Target, a DUF4189 domain-containing protein from Gammaproteobacteria: MLFLGLPPVAGAEGRCPPGQYPIGGQGVGGCAPIPGGDAGSGQTGPIQTGRWNKTWGAIAMASNGDVGVSVGKVRKADASNEALANCSQHGASDCKVTQTYKNQCVALVSPRTSAFGGSTFGRAESVSAATSLAMGLCTKRGSEGCKVIYSACSEPEFQSF

Starting minibinder: MSEEELYEEFIEFMKKNKYEPDGPLLPKKMFKFYKELVKKGDGEIAYIKDNPDSPYVSFYIIV

Predicted structure:
Amino acid sequence: MLFLGLPPVAGAEGRCPPGQYPIGGQGVGGCAPIPGGDAGSGQTGPIQTGRWNKTWGAIAMASNGDVGVSVGKVRKADASNEALANCSQHGASDCKVTQTYKNQCVALVSPRTSAFGGSTFGRAESVSAATSLAMGLCTKRGSEGCKVIYSACSEPEFQSF
Amino acid sequence: MSEEELYEEFIEFMKKNKYEPDGPLLPKKMFKFYKELVKKGDGEIAYIKDNPDSPYVSFYIIV
Repeated sequence: MLFLGLPPVAGAEGRCPPGQYPIGGQGVGGCAPIPGGDAGSGQTGPIQTGRWNKTWGAIAMASNGDVGVSVGKVRKADASNEALANCSQHGASDCKVTQTYKNQCVALVSPRTSAFGGSTFGRAESVSAATSLAMGLCTKRGSEGCKVIYSACSEPEFQSF
Repeated sequence: MSEEELYEEFIEFMKKNKYEPDGPLLPKKMFKFYKELVKKGDGEIAYIKDNPDSPYVSFYIIV
């Protein structure tokens, strides 16, 4: 077997021996026994009926107040790039990603002025909870005119077999 | 069985498997799936495979 040290393909999952399934992090190569996956006629153990795609969202902001957003992207980089593109489409040249988030809801709150800091973010299982967190951060530090300017959820997506 | 009792069963299943969801929306979606599975009698969730570096969470069912 020749192993040439080629760059890995991004997003690829590791392989496991028969009767085992992948566990752990990317490239770790962890495997665990499949319950009921013993060799034998007609029994294959538990079957995979589907999977949940983890999804990323991102928020990009420019100094002129332009905001670009994305949700529902399988890859973090795709979420970031779309948010940047959306932020820039009205001509801003200084867009940067200020937040990325996965499988959750967010709220972005901005004060009228940034004397005590700029925008605040909340992350939670609902828009209302995320909003309360972001608003609380903005008001507790003394900012005035705190206003929700964006909220969304990046929801996991089911993919059936 | 009530929805509250079913949710408690689901939570105990996750604890027994030491599954820590990747973001708070995943357990909500999986519970919705679990409810439909139990309602239809199409099987039971055997385990959940969550690789932190993978873009996916897989679940396996005993029919």

Every structure and outcome here reflects a computer prediction of the interface, with nothing measured in a laboratory.

## Design 1

Q: How would asparagine in place of the binder's Asp22 change the interaction with the target?

A: It likely wouldn't change predicted binding, so the starting binder remains the reference, the design to beat. In a binder loop, Asp22 forms salt bridges with target Lys54 and Lys102. Neutral asparagine loses these but hydrogen-bonds to target Lys102 and keeps the backbone hydrogen bond to target Asn103, which may be compensation enough here.

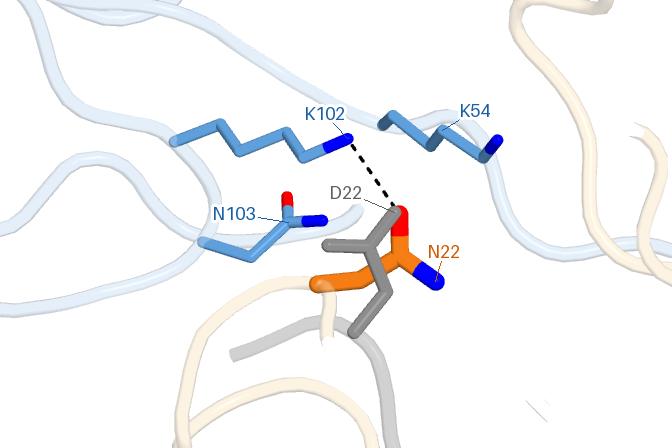
Asparagine (orange, as for all new side chains) in place of binder Asp22 (gray), with target Lys54, Lys102 and Asn103 (blue). These views use one predicted model apiece and draw its polar contacts as dashes; a bond that most other predictions lack is treated as absent in the text.

## Design 2

Q: Do methionine in place of Lys29 and arginine in place of Ile61 make this a better binder?

A: No, it is predicted to be about the same, and the reference stays. In the binder's second helix, Met29 gives up a salt bridge to target Glu155 but still lies against target Trp52 and Pro156. On the second strand, binder Arg61 keeps its backbone bond with target Ile47 and adds a hydrogen bond to target Thr49. The binder shifts, and its Phe59 gains backbone bonds with target Thr49 and Gly50. Gains and losses may cancel.

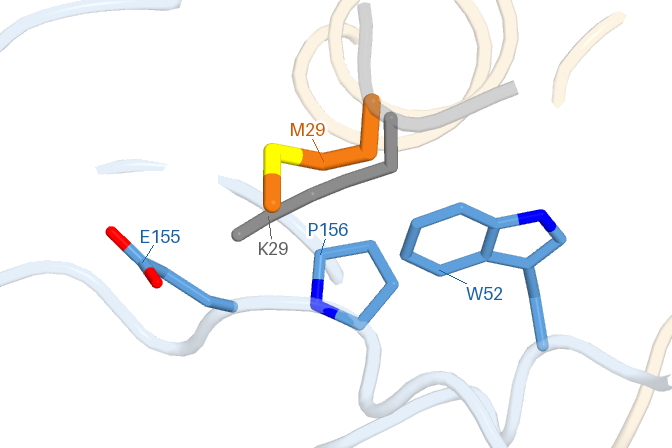
Methionine in place of binder Lys29, with target Trp52, Glu155 and Pro156.

## Design 3

Q: True or false: a binder with serine in place of Lys18, methionine in place of Lys29 and histidine in place of Gly43 would outperform the reference.

A: True, it is predicted to bind better and becomes the reference. Binder Met29 again gives up the salt bridge, but now reaches target Glu157 and Phe158 as well as Trp52 and Pro156. Binder Phe33 and Val57 also settle against target Trp52. A flexible, nonpolar side chain plausibly suits this aromatic patch. Loop positions 18 and 43 make no lasting target contact, yet their mutations may share the credit.

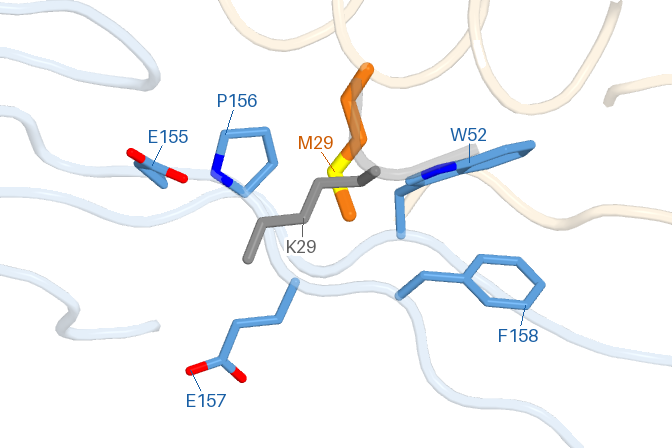
Methionine in place of binder Lys29, with target Trp52, Pro156, Glu157 and Phe158.

## Design 4

Q: How would leucine in place of Glu9 and aspartate in place of Pro52 change the binder's interaction with the target?

A: They are predicted to strengthen it, and both carry forward into the new reference. Binder position 9, in the first helix, has no steady target contact before or after. Binder Pro52, in a loop, only grazes target Lys54, and aspartate loses even that. The binder repositions, but these contacts do not explain the gain.

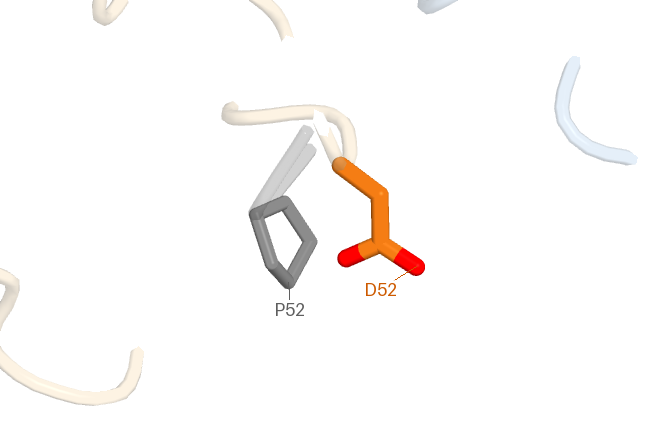
Aspartate in place of binder Pro52, with the old binder overlaid on the new pose and no target residue near enough to draw.

## Design 5

Q: Do leucine in place of Met14 and proline in place of Lys49 make this a better binder?

A: No, it is predicted to be far worse, and neither is kept. Binder Met14, in the first helix, has no steady target contact, while Lys49, in the first strand, only brushes target Glu13. The variant cannot be placed reliably on the target. With so little direct contact at stake, a disturbed binder fold is a plausible cause.

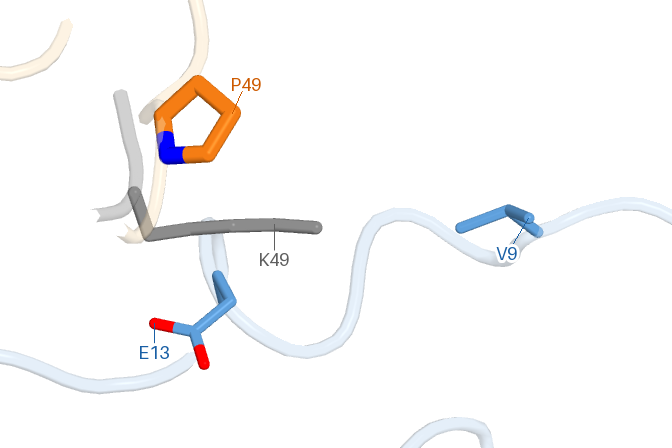
Proline in place of binder Lys49, overlaid on the earlier pose, with target Val9 and Glu13.

## Design 6

Q: True or false: a binder with only proline in place of Lys49 would outperform the reference.

A: False, it is predicted to underperform badly and is dropped. Again no reliable binding arrangement emerges, so proline is enough to do the damage without the mutation at position 14. Proline lacks a backbone amide hydrogen and restricts backbone shape, which probably disrupts the binder's first strand.

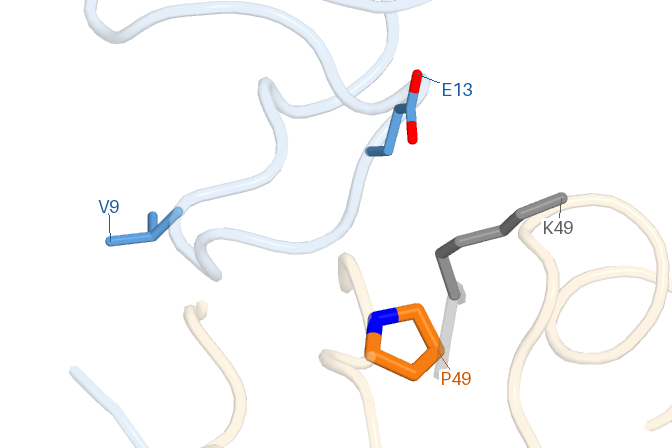
Proline in place of binder Lys49, with target Val9 and Glu13.

## Design 7

Q: How would isoleucine in place of the binder's Tyr56 change the interaction?

A: It would greatly weaken predicted binding, so the reference stands. On the binder's second strand, Tyr56 lies against target Arg51 and Asn53, whereas isoleucine reaches only Arg51. The binder moves, gaining some contacts but losing those of its Met29 with target Glu157 and Phe158 and its Ile48 with target Trp52. The broad tyrosine ring may span this surface better than a short, branched side chain.

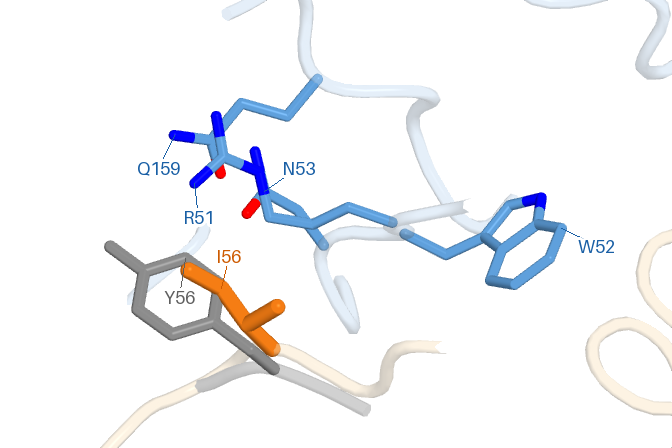
Isoleucine in place of binder Tyr56, with the old binder overlaid on the new pose beside target Arg51, Trp52 and Asn53.

## Design 8

Q: Do glutamate in place of Tyr47 and phenylalanine in place of Ile61 improve the binder?

A: No, modelled binding is far worse, and both are discarded. In the reference, binder Tyr47, on the first strand, rests on target Pro46, while binder Ile61 bonds to the backbone of target Ile47 and touches target Thr49. The variant has no dependable placement. Glutamate may be a poor partner for proline, or phenylalanine may crowd the strand pairing.

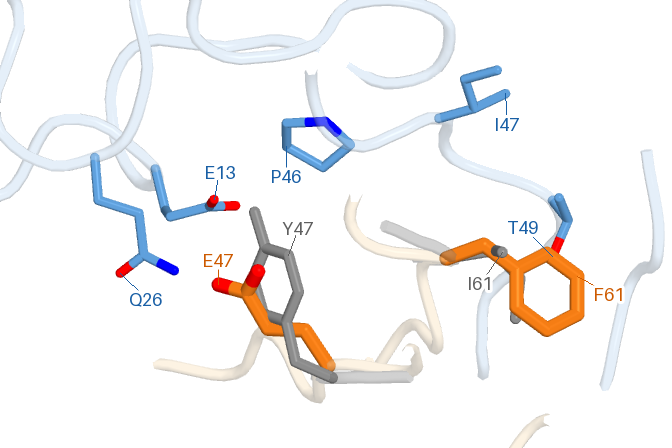
Glutamate and phenylalanine in place of binder Tyr47 and Ile61, overlaid on the earlier pose, with target Pro46, Ile47 and Thr49.

## Design 9

Q: True or false: a binder with alanine in place of Phe33, asparagine in place of Asp50 and methionine in place of Ile62 would outperform the reference.

A: False, it is expected to fall far short, and the reference holds. Binder Phe33 normally meets target Trp52 and Phe158, binder Asp50 forms a salt bridge with target Lys54, and binder Ile62 touches target Pro46. The variant's position is uncertain. Losing either the aromatic ring or the charge could be costly, but this design cannot separate the mutations.

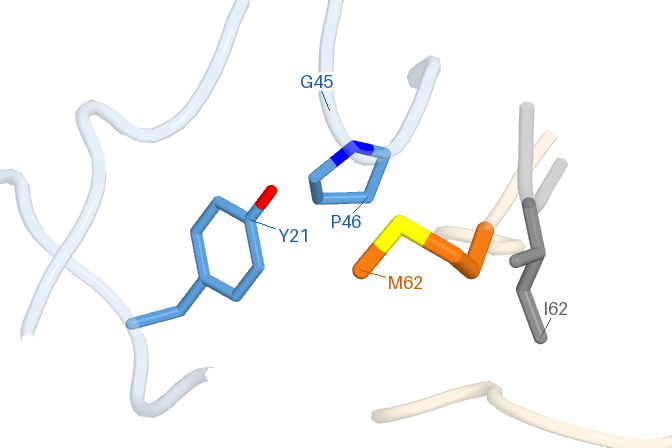
Methionine in place of binder Ile62, with target Tyr21, Gly45 and Pro46.

## Design 10

Q: How would glutamate in place of Tyr56, tryptophan in place of Val57 and leucine in place of Tyr60 change the binder's hold on the target?

A: They are predicted to weaken it sharply, and none is kept. All lie on the binder's second strand: Tyr56 against target Arg51 and Asn53, Val57 paired with target Trp52, and Tyr60 over target Pro46, Ile47 and Gln48. No convincing complex emerges. Removing the tyrosine rings while adding bulk between them may spoil the strand's fit.

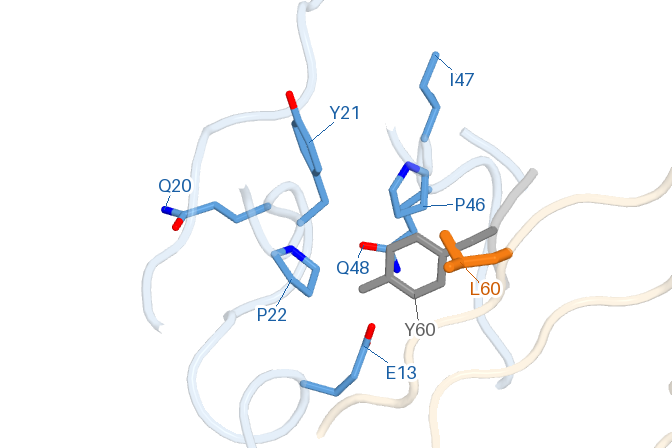
Leucine in place of binder Tyr60, overlaid on the earlier pose, with target Pro46, Ile47 and Gln48.

## Design 11

Q: Do histidine in place of Lys49 and serine in place of Asp50 make this a better binder?

A: No, the prediction is for a far worse one, so the reference stays. Binder His49 loses a faint contact with target Glu13, and binder Ser50 only skims target Lys54, where aspartate forms a salt bridge. The binder shifts, and its Phe33 leaves target Trp52. The missing charge is a likely contributor, though neither mutation is isolated.

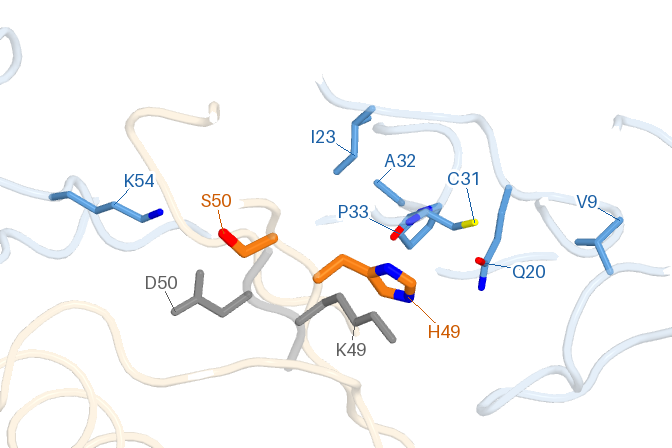
Histidine and serine in place of binder Lys49 and Asp50, with target residues including Val9 and Lys54.

## Design 12

Q: True or false: asparagine in place of binder Asp22, now made in the current reference, would improve binding.

A: False, predicted binding is far worse, and aspartate stays. Binder Asp22 still forms salt bridges with target Lys54 and Lys102 in the reference, and the variant cannot be positioned with confidence. The same mutation is neutral in Design 1, so the value of this charge seems to depend on the rest of the binder. The contacts do not show why.

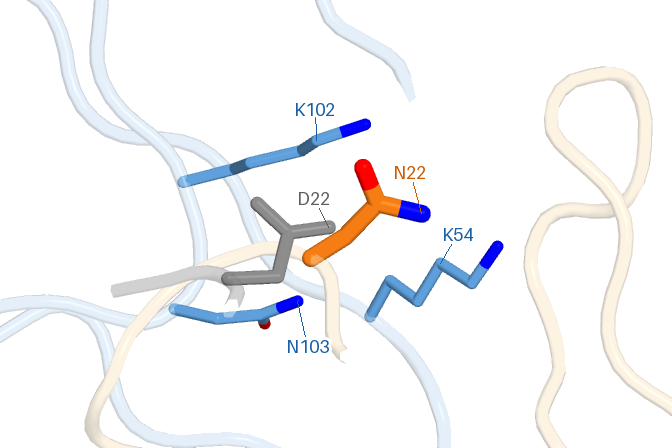
Asparagine in place of binder Asp22, with target Lys54, Lys102 and Asn103.

## Design 13

Q: How would glutamine in place of Leu26 and histidine in place of Tyr47 change the binder's interaction with the target?

A: They would greatly weaken modelled binding, and both are dropped. Leu26, in the binder's second helix, nestles against target Trp52, Asn103 and Pro156, while binder Tyr47 covers target Pro46. The variant finds no reliable placement. More polar side chains may suit these largely nonpolar contacts poorly, and either mutation could be responsible.

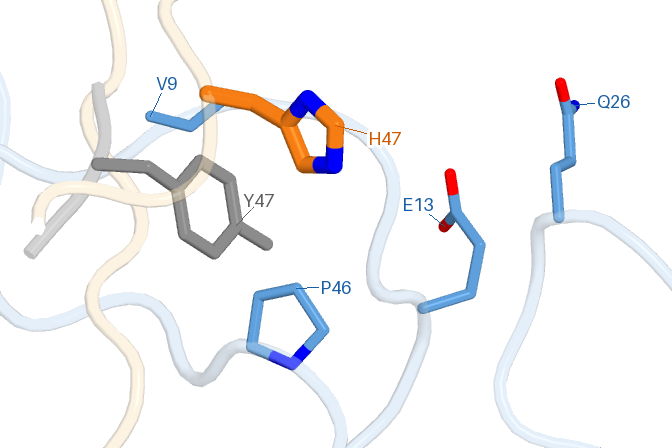
Histidine in place of binder Tyr47, with target Glu13, Gln26 and Pro46.

## Design 14

Q: Does asparagine in place of Asp50, by itself, make this a better binder?

A: No, it is computed to be far worse, and the reference is unchanged. The salt bridge from this binder loop to target Lys54 becomes a hydrogen bond. The binder shifts, and among other changes its Ala46 takes over from its Tyr47 against target Pro46. Asparagine is nearly the same size as aspartate, so charge is probably what matters, consistent with Designs 9 and 11.

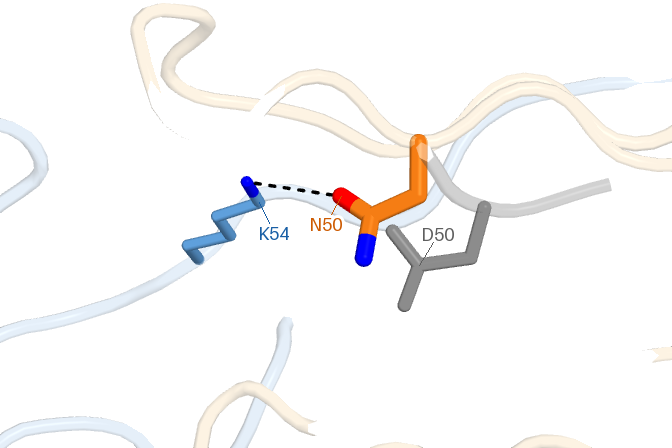
Asparagine in place of binder Asp50, with target Lys54.

## Design 15

Q: True or false: a binder with glutamate in place of Asp52, proline in place of Val57 and isoleucine in place of Phe59 would outperform the reference.

A: False, it is predicted to do far worse and is set aside. Binder Asp52 has no steady target contact, but binder Val57 makes backbone hydrogen bonding with target Trp52, as binder Phe59 does with target Thr49 and Gly50. The variant yields no trustworthy complex. Proline cannot donate a backbone hydrogen bond, making it a natural suspect, though it is not tested alone.

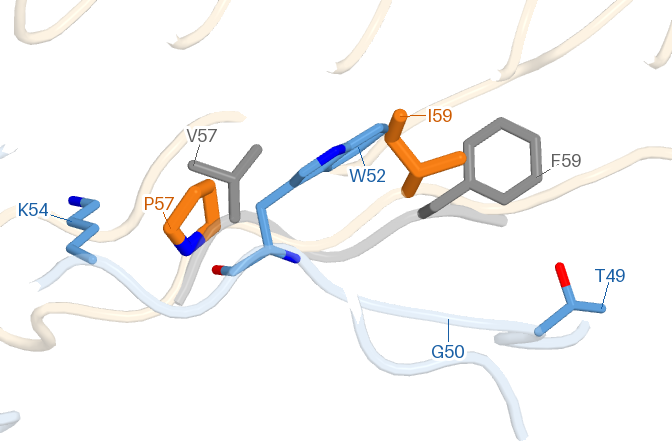
Proline and isoleucine in place of binder Val57 and Phe59, overlaid on the earlier pose, with target Thr49, Gly50 and Trp52.

## Design 16

Q: How would lysine in place of the binder's Pro27 change the interaction?

A: It is predicted to strengthen it, and this design becomes the reference. Neither residue contacts the target steadily, but removing proline may let the second helix settle differently. Binder Leu26 gains a backbone bond with target Asn103, binder Pro24 reaches target Ala124, and binder Phe33 reaches target Thr49. Binder Met29 leaves target Glu157 and Phe158, suggesting that those contacts are dispensable.

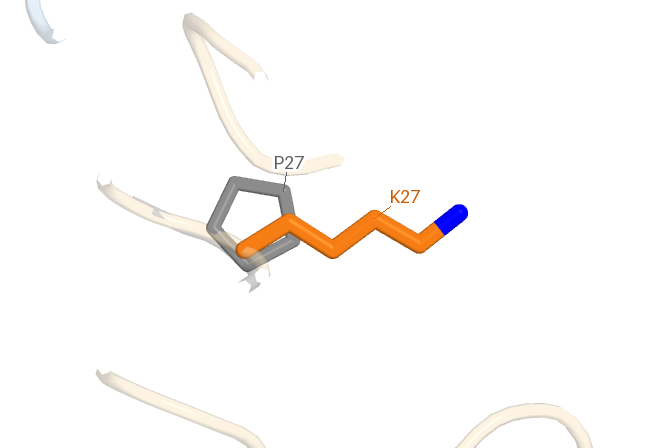
Lysine in place of binder Pro27, with the old binder overlaid on the new pose and no target residue near enough to draw.

## Design 17

Q: Do phenylalanine in place of Leu25, leucine in place of Met30 and threonine in place of Lys40 improve the binder?

A: No, expected binding is far worse, and none carries forward. In the binder's second helix, Leu25 fits against target Gln104, Glu155 and Pro156. Binder Met30 touches target Trp52, while binder Lys40 has no lasting target contact. The variant's placement is unresolved. Positions 25 and 30 both stay hydrophobic, so shape may matter there, although threonine could also unsettle the helix.

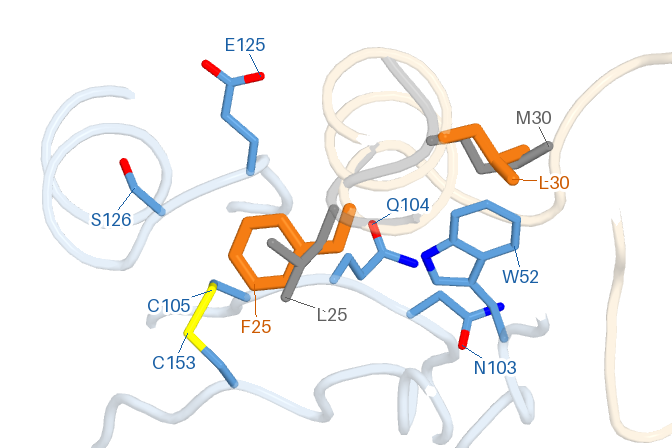
Phenylalanine and leucine in place of binder Leu25 and Met30, overlaid on the earlier pose, with target Trp52, Asn103 and Gln104.

## Design 18

Q: True or false: a binder with tryptophan in place of Tyr60 would outperform the reference.

A: False, it is predicted to trail far behind, so tyrosine stays. Binder Tyr60 lies across target Pro46, Ile47 and Gln48, of which tryptophan keeps only Ile47. The binder moves, and its Phe33 loses target Gly50. The larger ring system apparently fits this stretch less well, despite being aromatic too.

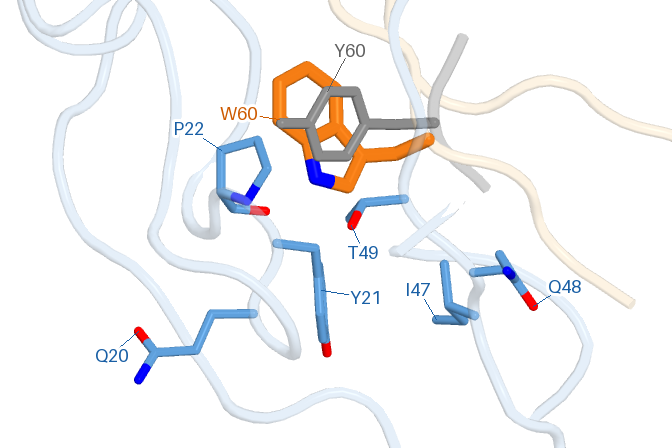
Tryptophan in place of binder Tyr60, with the old binder overlaid on the new pose beside target Ile47, Gln48 and Thr49.

## Design 19

Q: How would aspartate in place of Met30 and proline in place of Lys49 change the binder's interaction with the target?

A: They would severely weaken predicted binding, and the reference stands. Binder Met30 rests on target Trp52, while binder Lys49 now has no steady target contact. No reliable complex emerges. Proline could account for this alone, as in Design 6, and a charge beside the target's tryptophan may add to the cost.

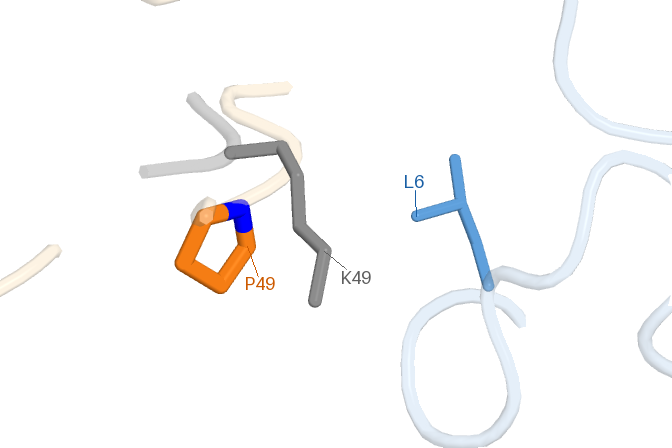
Proline in place of binder Lys49, overlaid on the earlier pose, with target Leu6.

## What the predictions favor

The best binder overall is Design 16: MSEEELYELFIEFMKKNSYEPDGPLLKKMMFKFYKELVKKGDHEIAYIKDNDDSPYVSFYIIV

It carries leucine in place of Glu9, serine in place of Lys18, lysine in place of Pro27, methionine in place of Lys29, histidine in place of Gly43 and aspartate in place of Pro52. It is predicted to bind far better than the starting binder, with a confidently modelled interface.

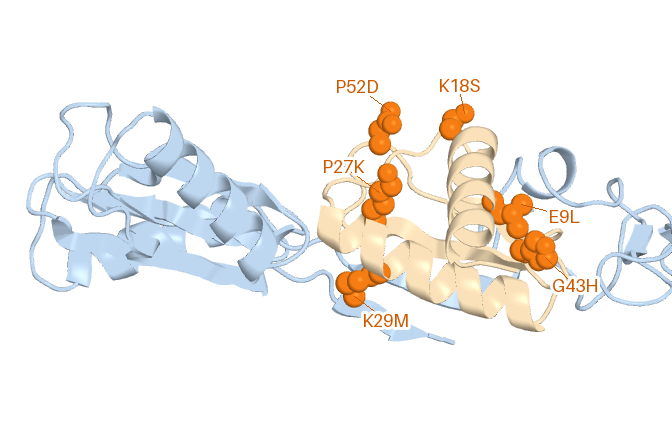
The whole final complex, with the target pale blue, the binder pale orange and side chains that differ from the start as orange spheres.

The predictions favor a binder strand that pairs its backbone with the target stretch from Ile47 to Lys54, through binder Pro55, Val57, Phe59 and Ile61. Along it, tyrosine does far better than isoleucine at position 56 or tryptophan at position 60.

They also favor nonpolar side chains around target Trp52 and Pro156, supplied by binder Leu25, Leu26, Met29, Met30 and Phe33, and a ring against target Pro46, supplied by binder Tyr47. These preferences rest on contacts and combined mutations, so each is less certain. Negative charge is favored at binder position 50, facing target Lys54, and, in the improved binder, at position 22, facing target Lys54 and Lys102.

The predictions argue against neutralizing those aspartates, and against proline at binder strand position 49, helix position 27 and possibly strand position 57. Positions 27 and 49 hardly meet the target, so their role is probably to hold the contacting residues in place.